Side-chain swaps in a minibinder for a putative small terminase subunit

The surface covered by the starting binder comprised a helical patch rich in aliphatic side chains, a neighboring helix bearing tyrosine and charged residues, and the end of a glycine-rich loop. It belongs to the target, a putative small terminase subunit from Pseudodesulfovibrio, of which the sequence below may be one domain. Nothing here comes from a binding measurement; every structure and outcome was computed.

Target sequence: MSLALQWKKRVENGETEPPATVGSSGPGGKGSVDKPTLMKLLDDALDVARKGLKSLRSKSDKVAHKKEKLIPEFQEYVDRLMDKGWAHDLLPWHMIWCLDAGLIGPALKVAHYCMEQGIQPDEEYFRRDIPTLVADLTHKWAEQNFKDGLSSEPYFSEVYELVVTSSGTDPWAQHDEVRAKYFKLKGLIEYEAGNLETAKDNFEKGVKVGATVKTVLAEVTKKLEDAKPAVETEERAT

Starting binder, 77 residues: SSSSSLSSDAKADLKLLENLMTAYLRAGDYDNARRAAKIYRAITDDKEGLADAVEQAVDGYADGTPEQKKVVEEIIQ

Computed backbone of the complex, before any changes:
């Protein structure tokens, strides 16, 4: 058996490391790890990251750590997994970290990929599917922004549209409880902006699915009636 | 080598491995720290001595060069 053939068999069996040559670890994938090695390294890195989060005591410290350390640290691997068409548990976790950190755009990109690939969140830690997690966490983010006088656009409107226009077997179809939260928050945002007709429409839809907005709906309805121009109101200076 | 450069994927893998080596050393998980250092060496040929420093920390810490000891101390801190 020739030396070249022995070398190929060792590499195929994983019995030897790639040659330690200057600036090279192998043909075609120079310097990067192979897929099985990467998947194990990402498992290990995810475990380390999650243990690090458990060691933090405050919610604000956890969110800061996600935003400043974990999300940037794993971004290149999230991008690589999605570019290659690969599945890994890192993807739902990274999506959720992005949602918690208010990075809704990046989270939506990962959410759509997970849904296309059939990747589910870890059922031990999450009882909700990808669209429900996105809807719930985006609403939480947008509600806090509204309280703080901050905009949630364009991402609140994007998720709102997915949630409120989806029905039946659509993956984005949500329980009435989730739809009610979206109609209520949309109504409140539009009411604050002076868009009384849009606010009323959302509050009415919200009531139909169990939102508790009857008082604010009555208020908006009265303001719309009071704002109607009087047909015969003419104070002319002629 | 005069023209050697790492791909962006290889650079990312080195960064992941450095973070893992640091975390495993701090946790006292020396078997996993050694394994990560071995993979790191396969990518870089250990030009900076990081893999050697990690392996010495695992193997008793006592007899590394002053430069290797400094690297390990910086990682552990």
């Amino acid at each position: 058996m020739s030396l070249a053939l022995q070398w190929k068999k060792r590499v195929e069996n994983g019995e030897t490391e790639p040659p330690a040559t200057v600036g090279s670890s192998g043909p075609g994938g120079k310097g990067s790890v192979d897929k099985p090695t990467l998947m194990k390294l990402l498992d290990d890195a995810l475990d380390v990251a999650r243990k690090g989060l458990k060691s933090l005591r405050s919610k604000s410290d956890k969110v800061a750590h996600k935003k400043e350390k974990l999300i940037p640290e794993f971004q290149e691997y999230v991008d690589r997994l999605m570019d290659k068409g690969w599945a890994h548990d890192l993807l739902p976790w990274h999506m959720i970290w992005c949602l918690d950190a208010g990075l809704i755009g990046p989270a939506l990109k990962v959410a759509h990929y997970c849904m296309e690939q059939g990747i589910q969140p870890d059922e031990e830690y999450f009882r909700r599917d990808i669209p429900t997690l996105v809807a719930d966490l985006t609403h939480k983010w947008a509600e806090q922004n509204f309280k703080d006088g901050l905009s949630s656009e364009p991402y609140f409107s994007e998720v709102y549209e997915l949630v409120v226009t989806s029905s039946g077997t659509d993956p984005w179809a949500q329980h009435d409880e989730v739809r009610a939260k979206y109609f209520k928050l949309k109504g409140l945002i539009e009411y604050e902006a002076g868009n009384l007709e849009t606010a009323k429409d959302n509050f009415e839809k919200g009531v139909k699915v169990g939102a508790t907005v009857k008082t604010v709906l009555a208020e908006v309805t009265k303001k719309l009636e009071d704002a109607k121009p009087a047909v015969e109101t003419e104070e002319r200076a002629t | 080598s005069s023209s050697s450069s790492l791909s962006s994927d290889a650079k990312a893998d080195l960064k992941l491995l450095e973070n893992l080596m640091t975390a495993y050393l701090r946790a006292g998980d020396y078997d996993n720290a050694r394994r990560a250092a071995k993979i790191y060496r396969a990518i870089t040929d250990d030009k900076e001595g990081l893999a050697d420093a990690v392996e010495q920390a695992v193997d008793g810490y006592a007899d590394g060069t002053p430069e290797q000891k400094k690297v390990v101390e910086e990682i552990i801190q």

The binder's first helix supplied most of the initial contacts. Its Leu16, Leu17 and Leu20 gathered around target Leu41, while its Asp9 and Asp13 formed salt bridges with target Arg80. Each mutant was made from, and compared with, the parent sequence, meaning the best design up to that point. All swaps were in the binder.

(1) Ala10Pro altered a first-helix residue that lay against target Gly31. The swap was computed to be strongly unfavorable. Proline still touched Gly31, but the adjacent binder Asp9 lost its packing, backbone hydrogen bond and salt bridge with target Arg80. Proline has no amide hydrogen and restricts the backbone, so it may have distorted the helical turn that presented Asp9.

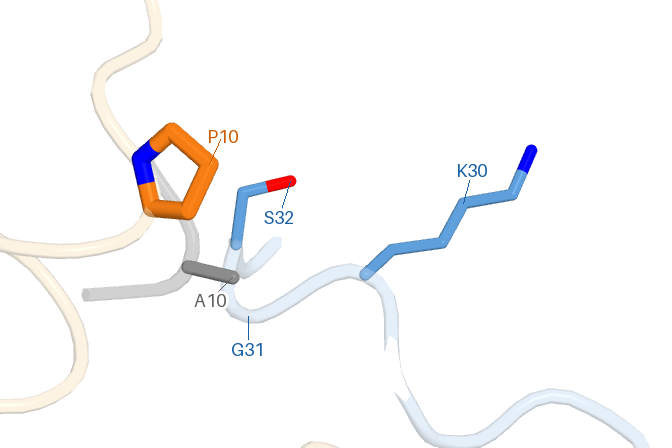
Ala10Pro near target Lys30, Gly31 and Ser32, with the old side chain in gray, the new one in orange and target residues in blue. Dashes in these pictures mark polar contacts in a single prediction; the description keeps to bonds found in a majority of the models.

(2) Leu16Asp/Leu17Val replaced adjacent first-helix leucines, both packed on target Leu41 and the former also on Tyr77. This pair was computed to be highly unfavorable. The mutant could not be placed reliably on the target, so its contacts were unknown. Burying a carboxylate in a nonpolar patch is costly, and valine is shorter and less suited to helices than leucine; either could have contributed.

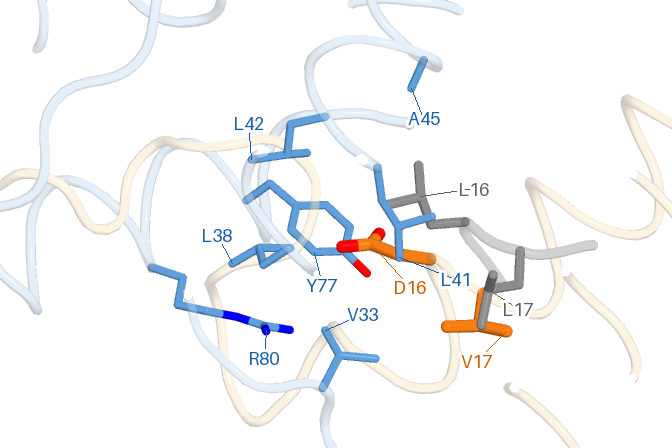
Leu16Asp/Leu17Val overlaid on the parent's pose, with target Val33, Leu38, Leu41, Leu42, Ala45, Tyr77 and Arg80.

(3) Ser3Leu/Ala36Leu changed a residue in the binder's N-terminal loop and another in its second helix, neither in steady contact with the target. Together they were computed to be favorable, and the mutant became the parent sequence. Binder Leu3 remained unengaged and Leu36 only grazed target Leu41, but the pose shifted. Binder Glu18 now packed on target Ser2 and hydrogen-bonded to the backbone of target Leu3, and the backbone of binder Glu48 bonded to target Lys8. The benefit may have come indirectly, through this engagement of the target's N-terminal segment, and could not be assigned to either swap.

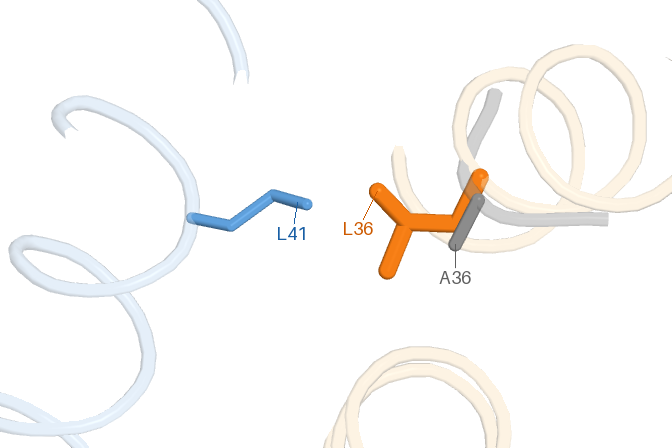
Ala36Leu beside target Leu41.

(4) Gln68His involved a fourth-helix glutamine that packed on target Trp7 and Pro19 and hydrogen-bonded to the backbone of target Glu17. The outcome was computed to be unfavorable. Histidine made no persistent contact, the pose moved, and binder Asp9, Ala12 and Glu18 each lost an interaction. The rigid ring probably could not reproduce the reach and bonding geometry of the glutamine amide.

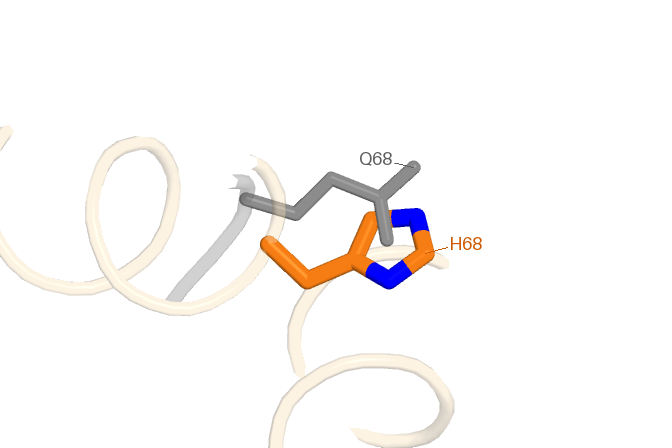
Gln68His, with no target residue near enough to be drawn.

(5) Leu50Asn exchanged a third-helix leucine resting on target Ala4 and Leu5. It was computed to be about neutral, and the parent sequence was kept. Asparagine retained Ala4, gave up Leu5 and hydrogen-bonded to target Lys8. Binder Ala53 also met Lys8, while Glu18, Ile43 and Ile75 shed contacts. The new interactions seemed roughly to offset those lost.

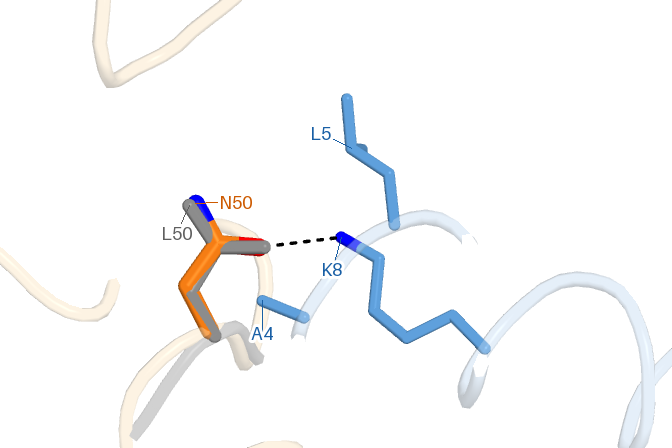
Leu50Asn with target Ala4, Leu5 and Lys8.

(6) In Met21Ile/Ala42Glu, the methionine had only brushed target Leu3, and the second-helix alanine had made a backbone-to-backbone hydrogen bond with target Lys30. No appreciable change was computed, so neither swap was retained. Ile21 stayed marginal. Glu42 kept the backbone bond, added another to target Gly29 and formed a salt bridge with Lys30, but binder Glu18 lost contacts with target Ser2, Leu3 and Ala4. Gains at one site may have canceled losses at the other.

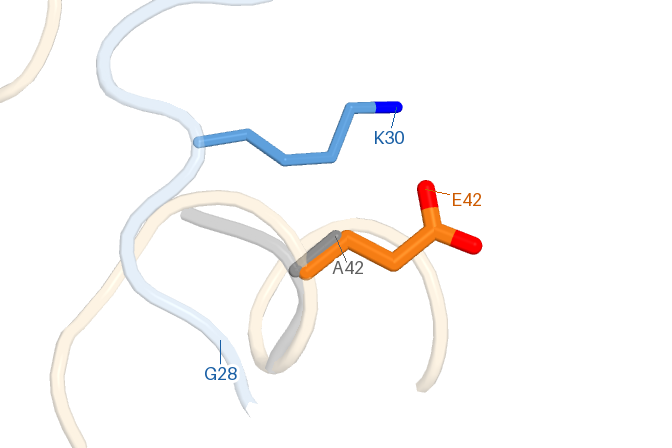
Ala42Glu with target Gly28 and Lys30.

(7) Ser7Asp/Asp9Ser changed a loop serine with no steady target contact and the aspartate that engaged target Arg80 while lying near the like-charged target Glu76. The combination was computed to be unfavorable. Asp7 found no partner, and Ser9 offered Arg80 a hydrogen bond in place of the salt bridge. Binder Asp13 lost contacts with target Ser32 and Val33, and Glu18 its bond to target Ser2. Losing the charge pair plausibly outweighed any relief of repulsion, although a role for Asp7 was not excluded.

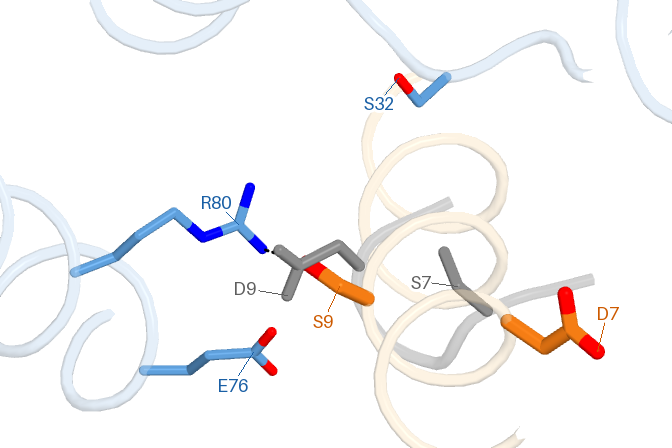
Ser7Asp/Asp9Ser with target Ser32, Glu76 and Arg80.

(8) Ala23Arg enlarged a first-helix residue that packed on target Val48. Arginine here was computed to be unfavorable. It still lay on Val48, and the contacts did not explain the result. A long, charged side chain may be a poor match for this nonpolar spot.

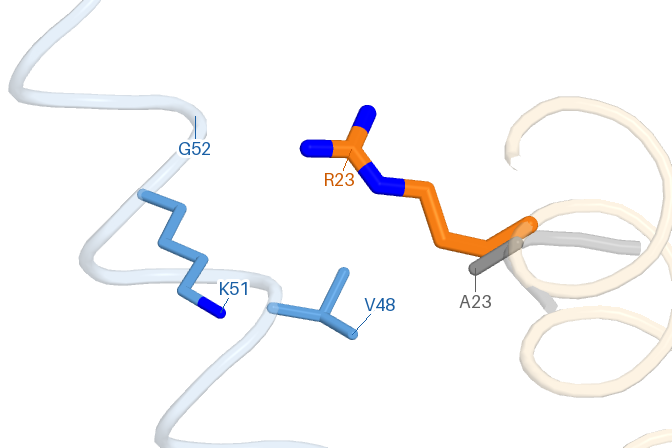
Ala23Arg with target Val48, Lys51 and Gly52.

(9) Glu18Tyr/Ile43Ser replaced the glutamate that hydrogen-bonded to target Ser2 and the backbone of Leu3 and Ala4, along with a second-helix isoleucine packed on target Gly31 and Val33. The mutant was computed to be unfavorable. In a shifted pose, Tyr18 lay instead on target Thr16, Glu17 and Pro18, and Ser43 made only a backbone bond with Gly31. Binder Asp13 lost its hydrogen bonds to target Tyr77. New packing on target Trp7 and a salt bridge to target Glu76 apparently did not compensate. Glutamate suits the exposed amides at the start of a helix, and isoleucine covers nonpolar surface, so either loss could have mattered.

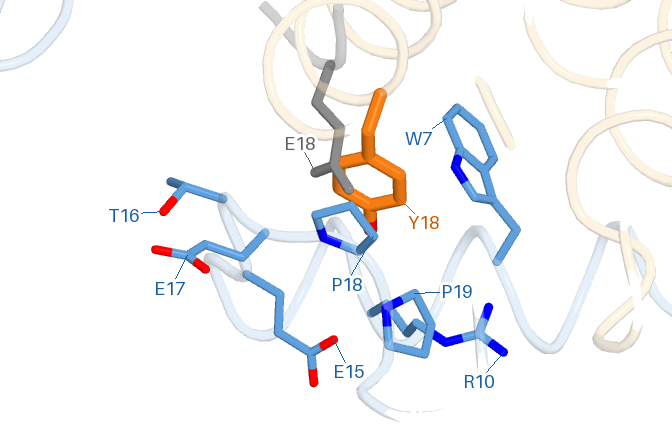
Glu18Tyr with target Trp7, Arg10 and the stretch from Glu15 to Pro19.

(10) Asp9Glu lengthened the acidic residue that packed against target Arg80 and held it by a salt bridge and a backbone hydrogen bond. The added methylene was computed to be unfavorable. The salt bridge and packing survived, but the backbone bond did not, and binder Asp13 lost contacts with target Ser32 and Val33, as in mutant 7. Charge alone thus seemed insufficient: the short aspartate may have helped seat this end of the helix.

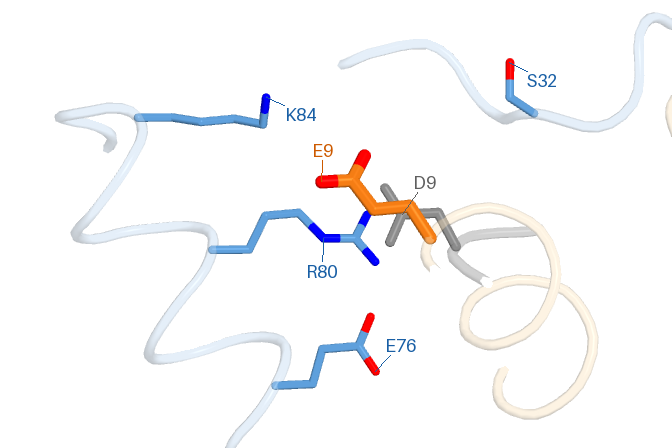
Asp9Glu with target Ser32, Glu76, Arg80 and Lys84.

(11) Leu50Val/Ala57Leu altered third-helix residues packed on target Ala4 and Leu5, and on target Leu3 and Trp7, respectively. The computed effect was essentially neutral, leaving the parent sequence in place. Val50 touched only Ala4, and Leu57 had the same partners as alanine. Small gains and losses occurred elsewhere. As in mutant 5, contact with Leu5 appeared dispensable, though the larger Leu57 could have masked a cost.

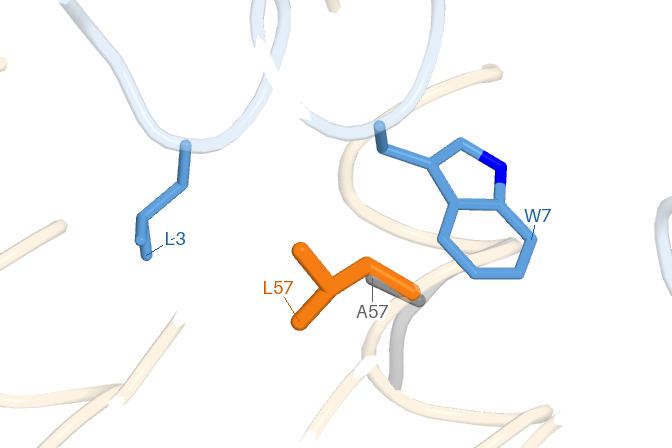
Ala57Leu with target Leu3 and Trp7.

(12) Glu67Gln removed the charge from a fourth-helix residue lying on target Thr16. The swap was computed to make little difference and was not carried forward. Glutamine kept that contact and hydrogen-bonded to the backbone of target Glu15, but binder Glu74 came near the like-charged Glu15, and binder Ile43 left target Gly31. The charge at position 67 seemed unimportant.

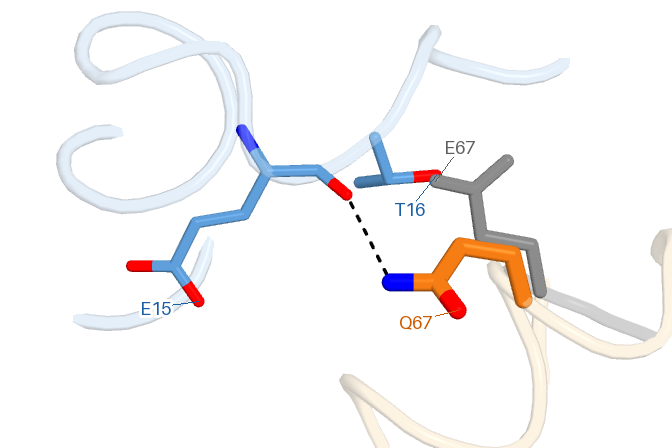
Glu67Gln with target Glu15 and Thr16.

(13) Thr44Ile changed a residue in the loop after the second helix that made only glancing contact with target Gly29. Isoleucine was computed to be favorable, and this mutant became the parent sequence. The backbones of binder Ile44 and Ala42 both now hydrogen-bonded with that of Gly29. Binder Lys15 gained a salt bridge to target Glu76, and Asp9 no longer crowded that acid. The backbone of binder Leu16 bonded to target Tyr77, while Asp9 and Asp13 gave up backbone bonds. Because the new bond at position 44 used main-chain atoms, isoleucine probably acted by favoring a loop shape that paired with the target's glycine-rich loop.

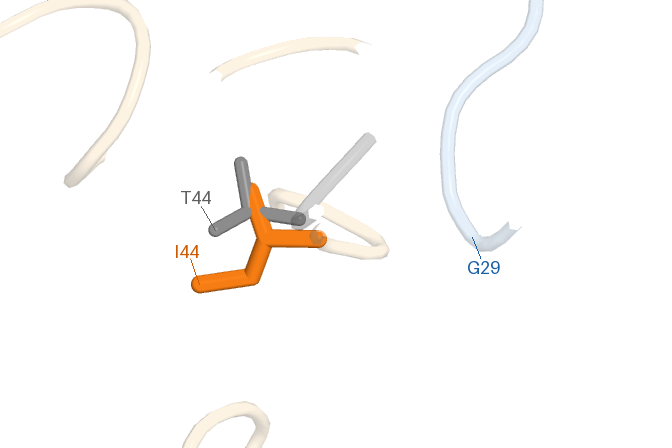
Thr44Ile beside target Gly29.

(14) Arg41Glu reversed the charge of a second-helix residue that lightly touched target Ser24, Gly28 and Gly29. The reversal was computed to be strongly unfavorable. Glutamate had no steady contact and the pose shifted. Binder Glu18 lost contacts with target Ser2 and Leu3, and Tyr24 its hydrogen bond to target Asp44, although Asp9 regained its backbone bond to target Arg80. Arginine's faint contacts did not account for so large an effect; it may have steadied the binder's fold or the overall charge balance.

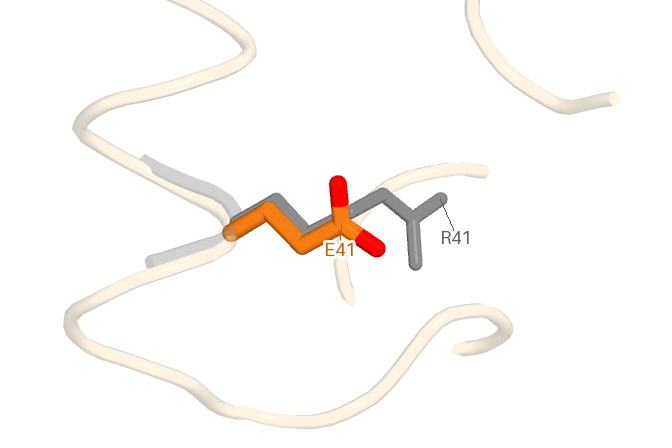
Arg41Glu, with no target residue within drawing distance.

(15) Ala12Leu/Ala42Lys enlarged one alanine that packed on target Glu76 and Tyr77 and another whose backbone paired with target Gly29 and Lys30. These swaps were computed to be unfavorable. Leu12 additionally reached target Arg80, and binder Asp9 gained a salt bridge with target Lys84, but Lys42 lost the bond to Gly29. A positive charge beside target Lys30 may have disturbed the loop pairing, consistent with the tolerance of glutamate in mutant 6. Crowding by Leu12 was also possible.

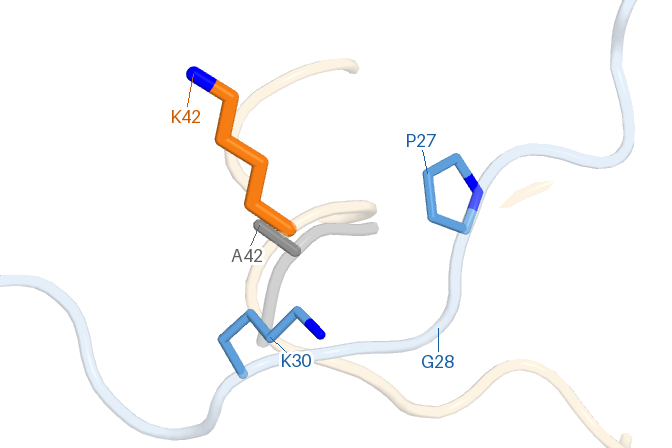
Ala42Lys with target Pro27, Gly28 and Lys30.

The best design was mutant 13, which carried Ser3Leu/Ala36Leu/Thr44Ile. Relative to the starting binder it was computed to be much more favorable, with a confidently predicted interface.

Final binder: SSLSSLSSDAKADLKLLENLMTAYLRAGDYDNARRLAKIYRAIIDDKEGLADAVEQAVDGYADGTPEQKKVVEEIIQ

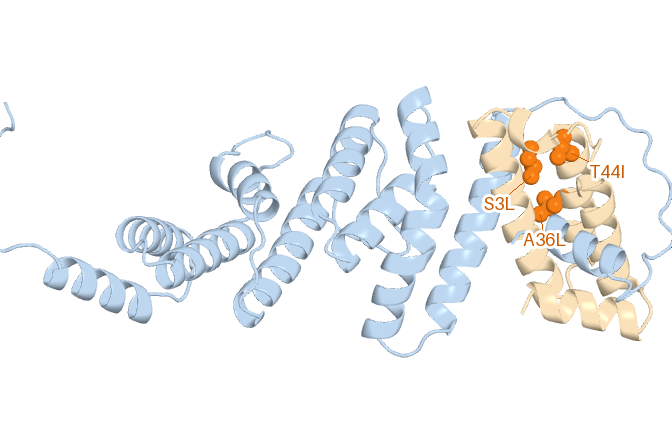
The final complex, with the target in pale blue, the binder in pale orange and side chains that differ from the start as orange spheres.

Overall, the predictions favored a first helix with nonpolar side chains at binder positions 16, 17 and 20 around target Leu41, a small residue at 23 against target Val48, and aspartates at 9 and 13 facing target Arg80. Along the target's glycine-rich loop they favored backbone pairing through binder positions 42 to 44, with isoleucine at 44 and, less certainly, at 43. At the target's N-terminal segment, the preferred design placed Glu18 against the backbone of target Leu3 and Ala4, and Gln68, Val71 and Ile75 around target Trp7. Binder positions 50 and 67 appeared permissive, as did 21 and 57 in paired swaps.

The predictions argued against proline at binder position 10, a charged or shortened pair at 16 and 17, glutamate in place of Asp9 or Arg41, arginine at 23 and histidine at 68, with more tentative evidence against lysine at 42. An added salt bridge or hydrogen bond did not by itself ensure a predicted gain. The favorable swaps lay at lightly engaged positions and appeared to improve the fit of the surrounding interface.